Mutational analysis of a minibinder designed against 8-oxo-dGTP diphosphatase

The target is an 8-oxo-dGTP diphosphatase from Pseudomonadota, with the sequence: MIVVCGIVRKNSGLIICRRKKKPYESYWEFPGGKLEKGETKRQCLNRELGEELDIRVSIDRFFTVVSHNYDGVNIHLFCYLCSYLRGTIRLTEHQSFAVIRYSELLRFKLLEGNVKIAKKLKYLKFIN

The starting design is a 63-residue minibinder: QSEFIEEFMELMEMALIAGNPSPKAARKLRSLFEKFKNATSEEDYYNVLAEAASIFDEALEKQ

Structure prediction before any mutation:
Amino acid sequence: MIVVCGIVRKNSGLIICRRKKKPYESYWEFPGGKLEKGETKRQCLNRELGEELDIRVSIDRFFTVVSHNYDGVNIHLFCYLCSYLRGTIRLTEHQSFAVIRYSELLRFKLLEGNVKIAKKLKYLKFIN
Amino acid sequence: QSEFIEEFMELMEMALIAGNPSPKAARKLRSLFEKFKNATSEEDYYNVLAEAASIFDEALEKQ
Repeated sequence: MIVVCGIVRKNSGLIICRRKKKPYESYWEFPGGKLEKGETKRQCLNRELGEELDIRVSIDRFFTVVSHNYDGVNIHLFCYLCSYLRGTIRLTEHQSFAVIRYSELLRFKLLEGNVKIAKKLKYLKFIN
Repeated sequence: QSEFIEEFMELMEMALIAGNPSPKAARKLRSLFEKFKNATSEEDYYNVLAEAASIFDEALEKQ
């Protein structure tokens, strides 16, 4: 299963979102969703950010992929660096969001795959 | 196709940044490059990309 997410830079921080539904209710994650038939990963990310947050972004580049098995399903989470362009954040799938510095990411209770992304961002000092 | 190339090149760069140079590490990176060259399906590409990413993840866990 292919999932995409965006590390969306807004002002001096990154957007992270708090899950509303089980499993992993109240865990934090980078916004995104499952790849659908007939779309590219970048098309999927643009669609999901529009649906979930009502925003538009520039997808600047591929950052990394994180893979793990969840309940017998192999998940490949493709992560992109993004820049906020426009829109007022309106949540449809999450209970809350925050705009935080990359150095603060590991203070949040992140989903396991997103923990790996946060560690990579800190190691590379990607968003000073 | 070009999407996979971009992704692979980025992941290989990360593996080089985090990896310690050794004959074993060099053989692993060469093996990944050969797998990428020989990939013929999207699943092949995804598996190669996941393996490449795991090199960096493993290096990070040891720090």

The site on the target combines strand residues, including Arg61, Phe62, Val65, Phe78 and Tyr80, with helical residues, including Lys41, Arg42, Lys120, Tyr123 and Leu124. The binder meets it with its first and third helices. All structures and binding effects described here are inferred by computation, and none has been measured. Each candidate is made from the running best, initially the starting design, and compared with it.

1. Ala53Asn changes a third-helix residue that rests against the target's Val65. This candidate is predicted to underperform the running best. Asn53 forms a hydrogen bond to the target's Lys120 but gives up Val65, and the binder's Met14 and Leu60 also lose contacts. A larger side chain probably fits this spot poorly, and the mutation is dropped.

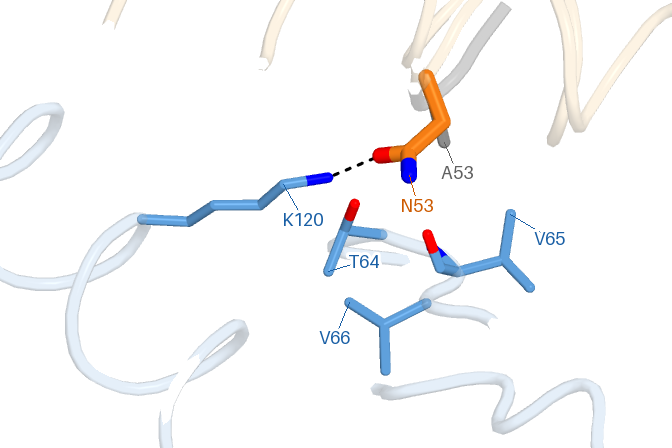
Ala53Asn near the target's Val65 and Lys120, with the old side chain in gray, the new one in orange and target residues in blue. The close-ups each come from a single predicted structure, whose polar contacts are dashed; the text follows the consensus of the predictions, so the two can differ.

2. Ile17Leu alters a first-helix residue that only grazes the target's Tyr123. The mutation makes no appreciable difference to predicted binding. Leu17 brushes the target's Tyr123 and Leu124 just as lightly, suggesting that the position is too peripheral to distinguish these isomers. Ile17 stays.

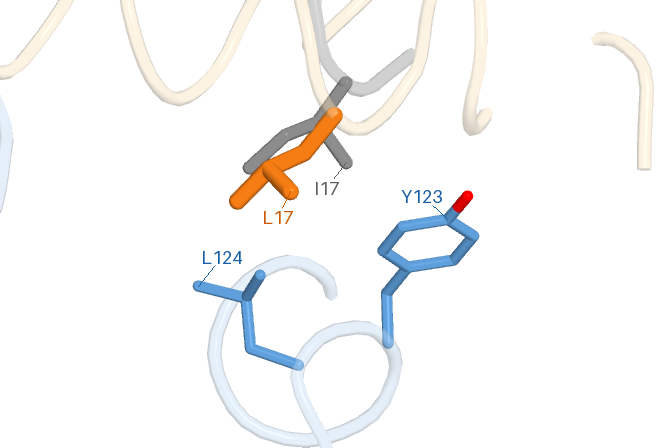
Ile17Leu beside the target's Tyr123 and Leu124.

3. Phe56Leu replaces a third-helix ring that lies against the target's Lys120, Tyr123 and Leu124. The binder is expected to bind less avidly than the running best. Leu56 loses these contacts and hardly reaches the target's Thr64, while the binder's Met14, Leu60 and Gln63 lose packing too. Leucine appears too small to fill the same space, so Phe56 is retained.

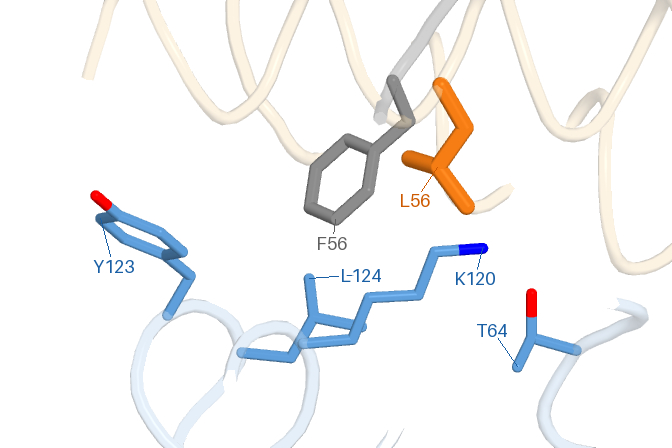
Phe56Leu among the target's Thr64, Lys120, Tyr123 and Leu124.

4. Asp57Glu lengthens a third-helix acid that forms a salt bridge with the target's Lys120. In the prediction, the candidate performs like the running best. Glu57 keeps the bridge and also packs against the lysine, whose flexibility probably accommodates either length. Asp57 remains.

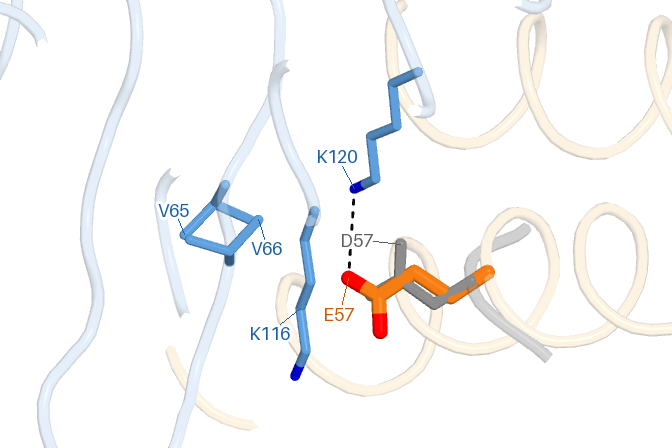
Asp57Glu with the target's Val65, Val66, Lys116 and Lys120.

5. Met14Thr shortens a first-helix side chain that packs against the target's Phe63. The mutation improves predicted binding, and the candidate becomes the running best. Thr14 forms a hydrogen bond to the target's Arg61, and the binder's Glu10 trades its salt bridge with that arginine for a backbone hydrogen bond. The binder's Glu3 gains contact with the target's Thr40, while Leu11 and Phe56 lose the target's Val65 and Tyr123, respectively. A short polar residue may suit the neighbourhood of Arg61, although the wider rearrangement could also contribute.

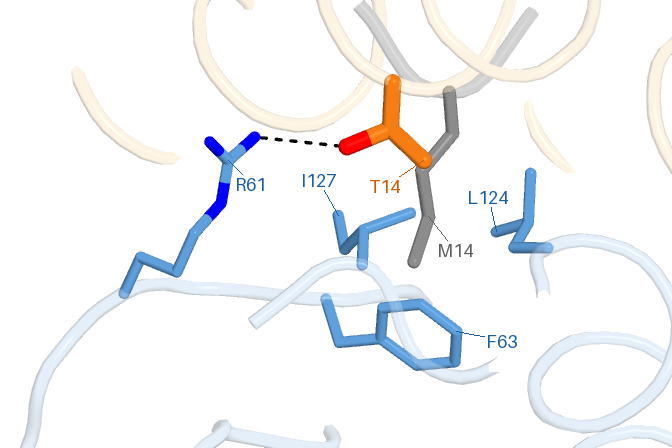
Met14Thr with the target's Arg61, Phe63, Leu124 and Ile127, the old binder being laid onto the new pose.

6. Ala53Ile places a branched hydrophobic residue where alanine touches the target's Val65. The model indicates less avid binding than for the running best. Ile53 maintains that contact and the binder's Leu49 joins it, but Phe56 and Leu60 both come away from the target's Lys120. Since polar and nonpolar replacements both fare worse, the likely problem is bulk that disturbs the seating of the helix. Ala53 is kept.

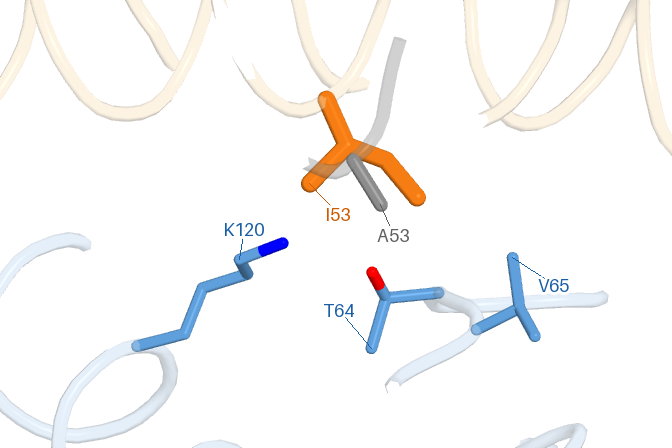
Ala53Ile near the target's Thr64, Val65 and Lys120.

7. Glu6Asp shortens a first-helix acid that, in the current model, makes only slight contact with the target's Arg42. Predicted performance is about level with the running best. Asp6 has no persistent target contact, which suggests that the original interaction contributes little. The mutation is not adopted.

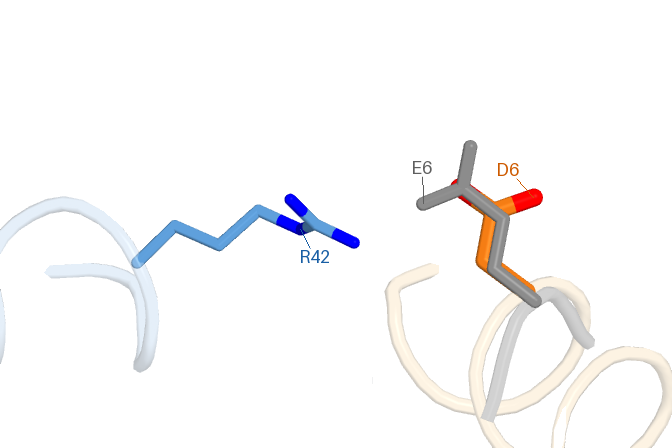
Glu6Asp beside the target's Arg42.

8. Glu7Ile removes a first-helix acid that forms a salt bridge with the target's Lys41, a hydrogen bond to Tyr80, and packing contacts with Lys41, Phe62 and Phe78. The mutation makes predicted binding far worse. No reliable bound arrangement emerges, so new contacts cannot be assigned. Isoleucine offers neither charge nor hydrogen bonding, and the loss plausibly removes an anchor. The candidate is discarded.

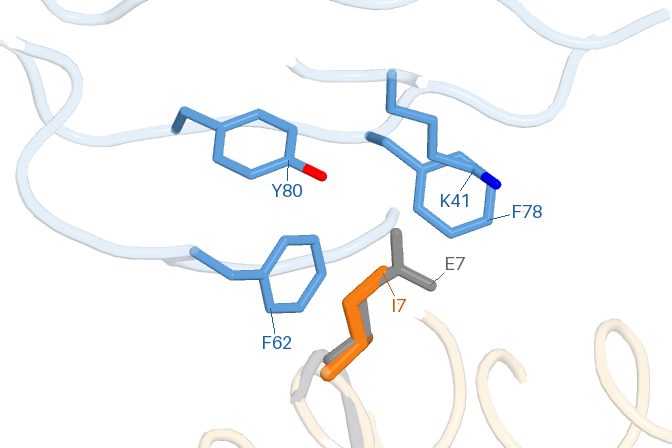
Glu7Ile with the target's Lys41, Phe62, Phe78 and Tyr80.

9. Glu7Asp shortens the same acid, the partner of the target's Lys41 and Tyr80, by one methylene. This binder is expected to bind more avidly and becomes the running best. Asp7 forms salt bridges with both Lys41 and Arg42 of the target, keeps the hydrogen bond to Tyr80, and packs against Phe62 and Tyr80. The binder's Glu3 also gains a bridge to Arg42. The shorter chain seems to place its charge where both basic residues can share it.

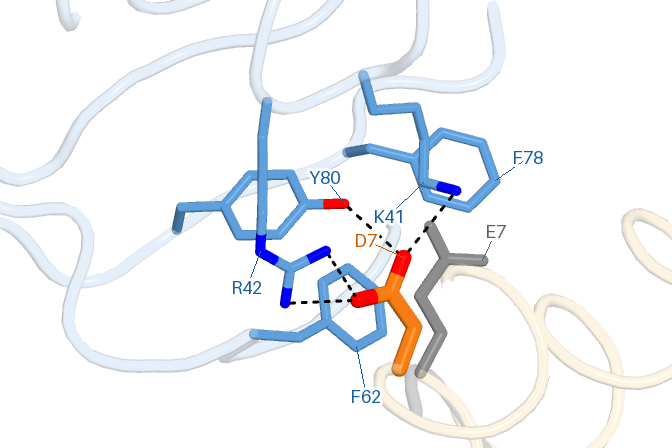
Glu7Asp among the target's Lys41, Arg42, Phe62, Phe78 and Tyr80.

10. Asp7Tyr substitutes an aromatic ring for the acid that engages the target's Lys41, Arg42, Phe62 and Tyr80. The candidate falls far below the running best in the prediction, and its placement on the target is uncertain. Aromatic neighbours apparently cannot compensate for the missing charge, and the ring may also crowd the site. Asp7 stays.

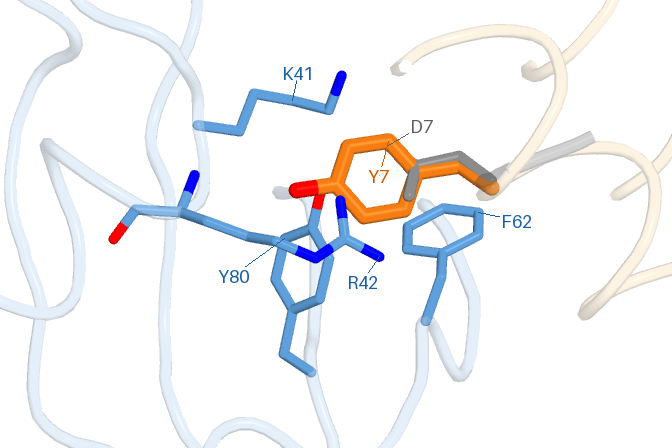
Asp7Tyr with the target's Lys41, Arg42, Phe62 and Tyr80, the variant being laid onto the earlier design's pose.

11. Glu3Gln neutralizes a residue near the start of the first helix. The glutamate packs against the target's Thr40, Lys41 and Arg42, and engages the latter pair through salt bridges and hydrogen bonds to their backbone. The mutation weakens predicted binding. Gln3 still touches Thr40 and forms hydrogen bonds with Lys41, but loses the salt bridges and all contact with Arg42. Because the side chains are similar in shape, charge is the likely difference, and Glu3 is retained.

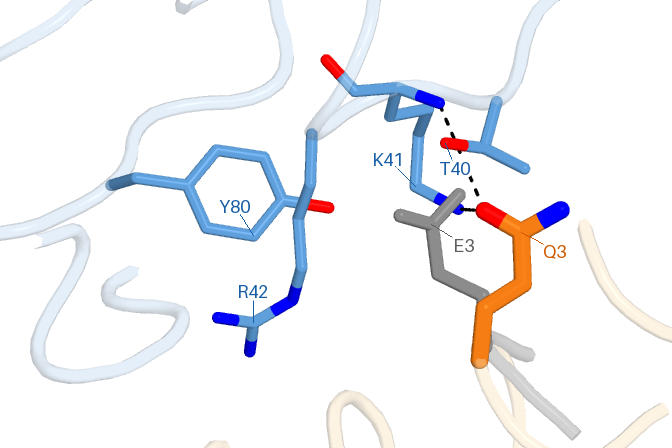
Glu3Gln near the target's Thr40, Lys41, Arg42 and Tyr80.

12. Ala50Ile enlarges a third-helix residue that scarcely reaches the target's Val65 and Ser67. The computation points to more avid binding, and this candidate becomes the running best. Ile50 packs against the target's Val65 and His76, probably filling space that alanine leaves empty. The contrast with binder position 53, a helical turn away, suggests that the same substitution helps only where there is room for it.

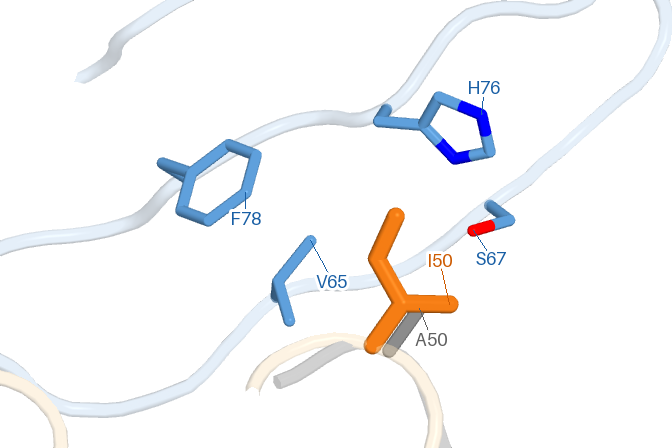
Ala50Ile with the target's Val65, Ser67, His76 and Phe78.

13. Arg27Ala truncates a second-helix residue that has no lasting contact with the target. The candidate is predicted to perform like the running best. Ala27 is equally uninvolved, consistent with a position outside the interface, and Arg27 is left in place.

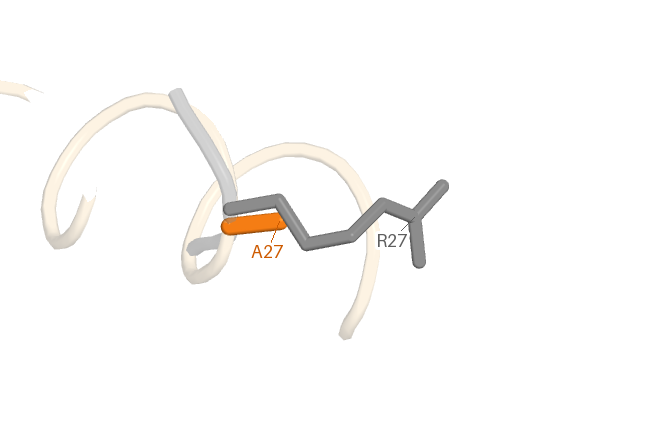
Arg27Ala, with no target residue close enough to be drawn.

14. Asp7Asn converts to an amide the acid that bridges the target's Lys41 and Arg42. The mutation makes predicted binding much worse. Asn7 still packs against the target's Phe62 and forms a hydrogen bond to Tyr80, but its salt bridges disappear, as does the one from the binder's Glu3 to Arg42. New contacts from the binder's Glu10 and Tyr46 do not compensate. With size nearly unchanged, this is the clearest indication that position 7 needs negative charge, and Asp7 is kept.

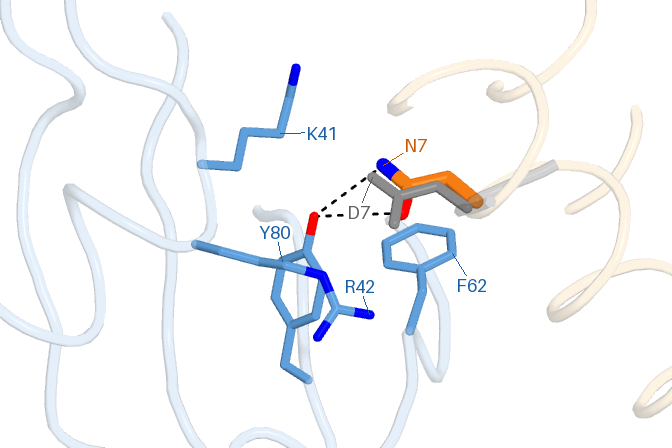
Asp7Asn among the target's Lys41, Arg42, Phe62 and Tyr80.

15. Asp7Tyr is now examined in the binder carrying Ile50, where the aspartate still contacts the target's Lys41, Arg42, Phe62 and Tyr80. The candidate is expected to bind far less avidly than the running best. Again no dependable pose is found, so the added packing on the third helix does not appear to offset the loss of this acid. The mutation is dropped.

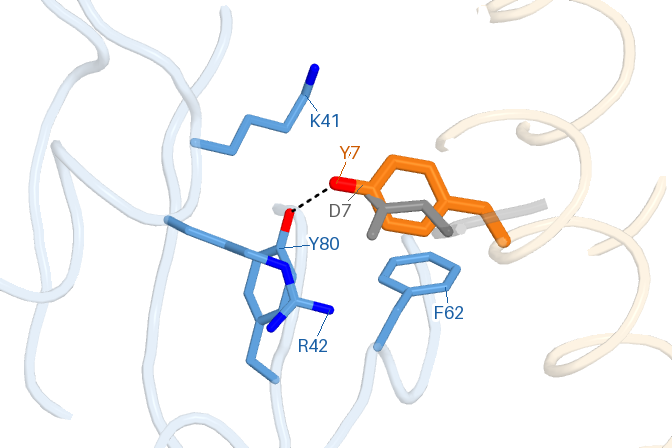
Asp7Tyr beside the target's Lys41, Arg42, Phe62 and Tyr80.

16. Glu3Ile puts a hydrocarbon side chain in place of the acid that engages the target's Thr40, Lys41 and Arg42. This candidate is predicted to underperform the running best by a wide margin. Ile3 makes no stable target contact. Glutamine preserves some hydrogen bonding here and isoleucine preserves none, which may explain the larger penalty. Glu3 stays.

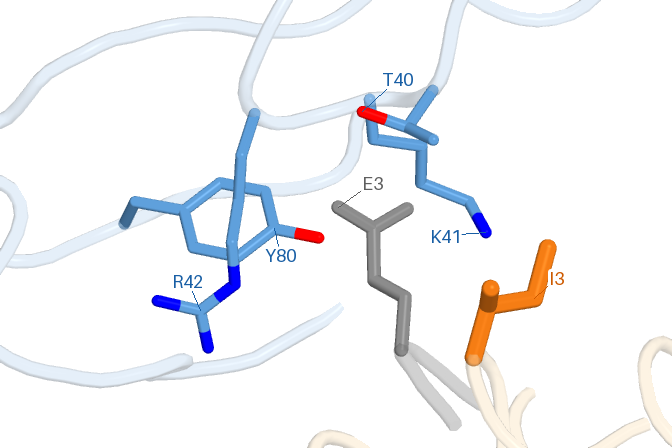
Glu3Ile with the target's Thr40, Lys41, Arg42 and Tyr80.

17. Glu10Asp shortens a first-helix acid that forms a salt bridge with the target's Arg42, packs against Arg61, and makes hydrogen bonds involving backbone atoms with Arg61 and Phe62. Predicted binding is essentially unchanged. Asp10 loses the bridge but keeps the other interactions and adds packing against Phe62. The bridge therefore seems dispensable, at least with this compensation. Glu10 remains.

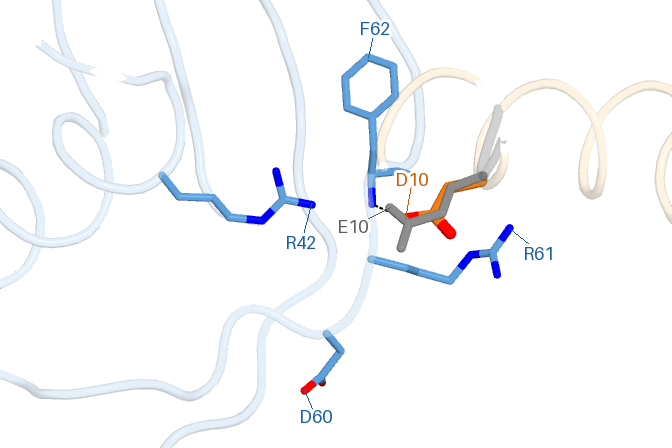
Glu10Asp near the target's Arg42, Asp60, Arg61 and Phe62.

18. Tyr46Asn replaces a third-helix ring that lies against the target's Ile2 and Phe78. The binder is expected to bind about as avidly as the running best. Asn46 loses Ile2, retains Phe78 and forms a hydrogen bond to the target's Lys41. The binder's Ile50 gains contact with Phe78, while Glu3 gains a hydrogen bond to the target's Thr40 but loses its salt bridges. Gains and losses may balance, although the contacts do not explain why losing those bridges costs so little here. Tyr46 is retained.

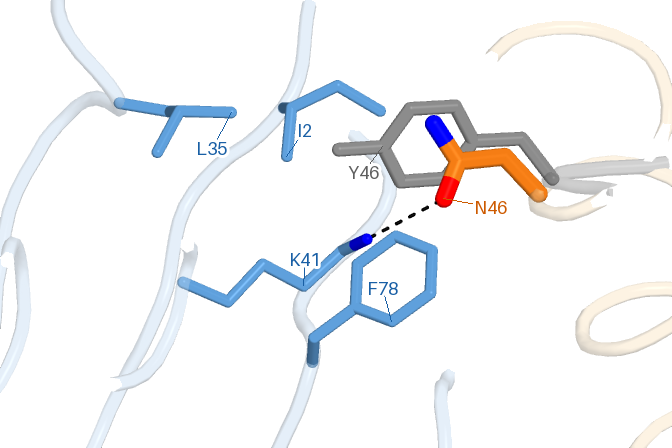
Tyr46Asn with the target's Ile2, Leu35, Lys41 and Phe78.

The best design overall is candidate 12, which carries Glu7Asp+Met14Thr+Ala50Ile. It is predicted to bind far better than the starting design, and its interface is modelled with confidence.

Its sequence is: QSEFIEDFMELMETALIAGNPSPKAARKLRSLFEKFKNATSEEDYYNVLIEAASIFDEALEKQ

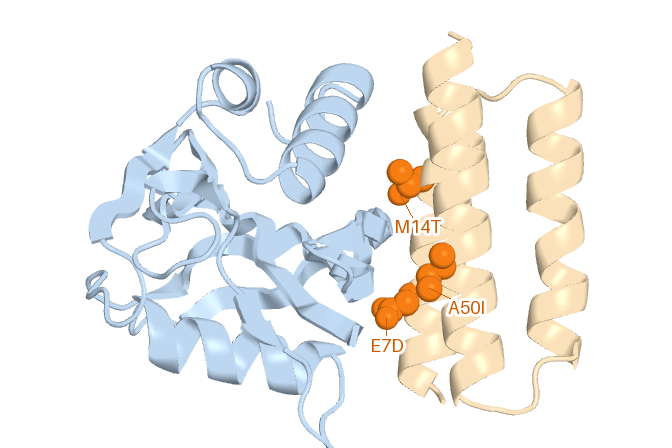
The final complex, with the target in pale blue, the binder in pale orange and the side chains that differ from the start as orange spheres.

The predictions favor, above all, a binder that presents negative charge to the target's Lys41 and Arg42. Binder position 7 needs an acid, preferably aspartate, which also forms a hydrogen bond to the target's Tyr80, and position 3 does best with glutamate. Further along the first helix, threonine is preferred to methionine at position 14, beside the target's Arg61.

On the third helix, the predictions favor side chains sized to the available space: isoleucine at position 50 against the target's Val65 and His76, alanine at 53 against Val65, and phenylalanine at 56 against Lys120 and Leu124. Either acid serves at position 57, opposite the target's Lys120, and binder positions 6, 10, 17, 27 and 46 tolerate the replacements tried. The changes to avoid, by these predictions, are uncharged residues at positions 3 and 7, added bulk at 53, and loss of the ring at 56.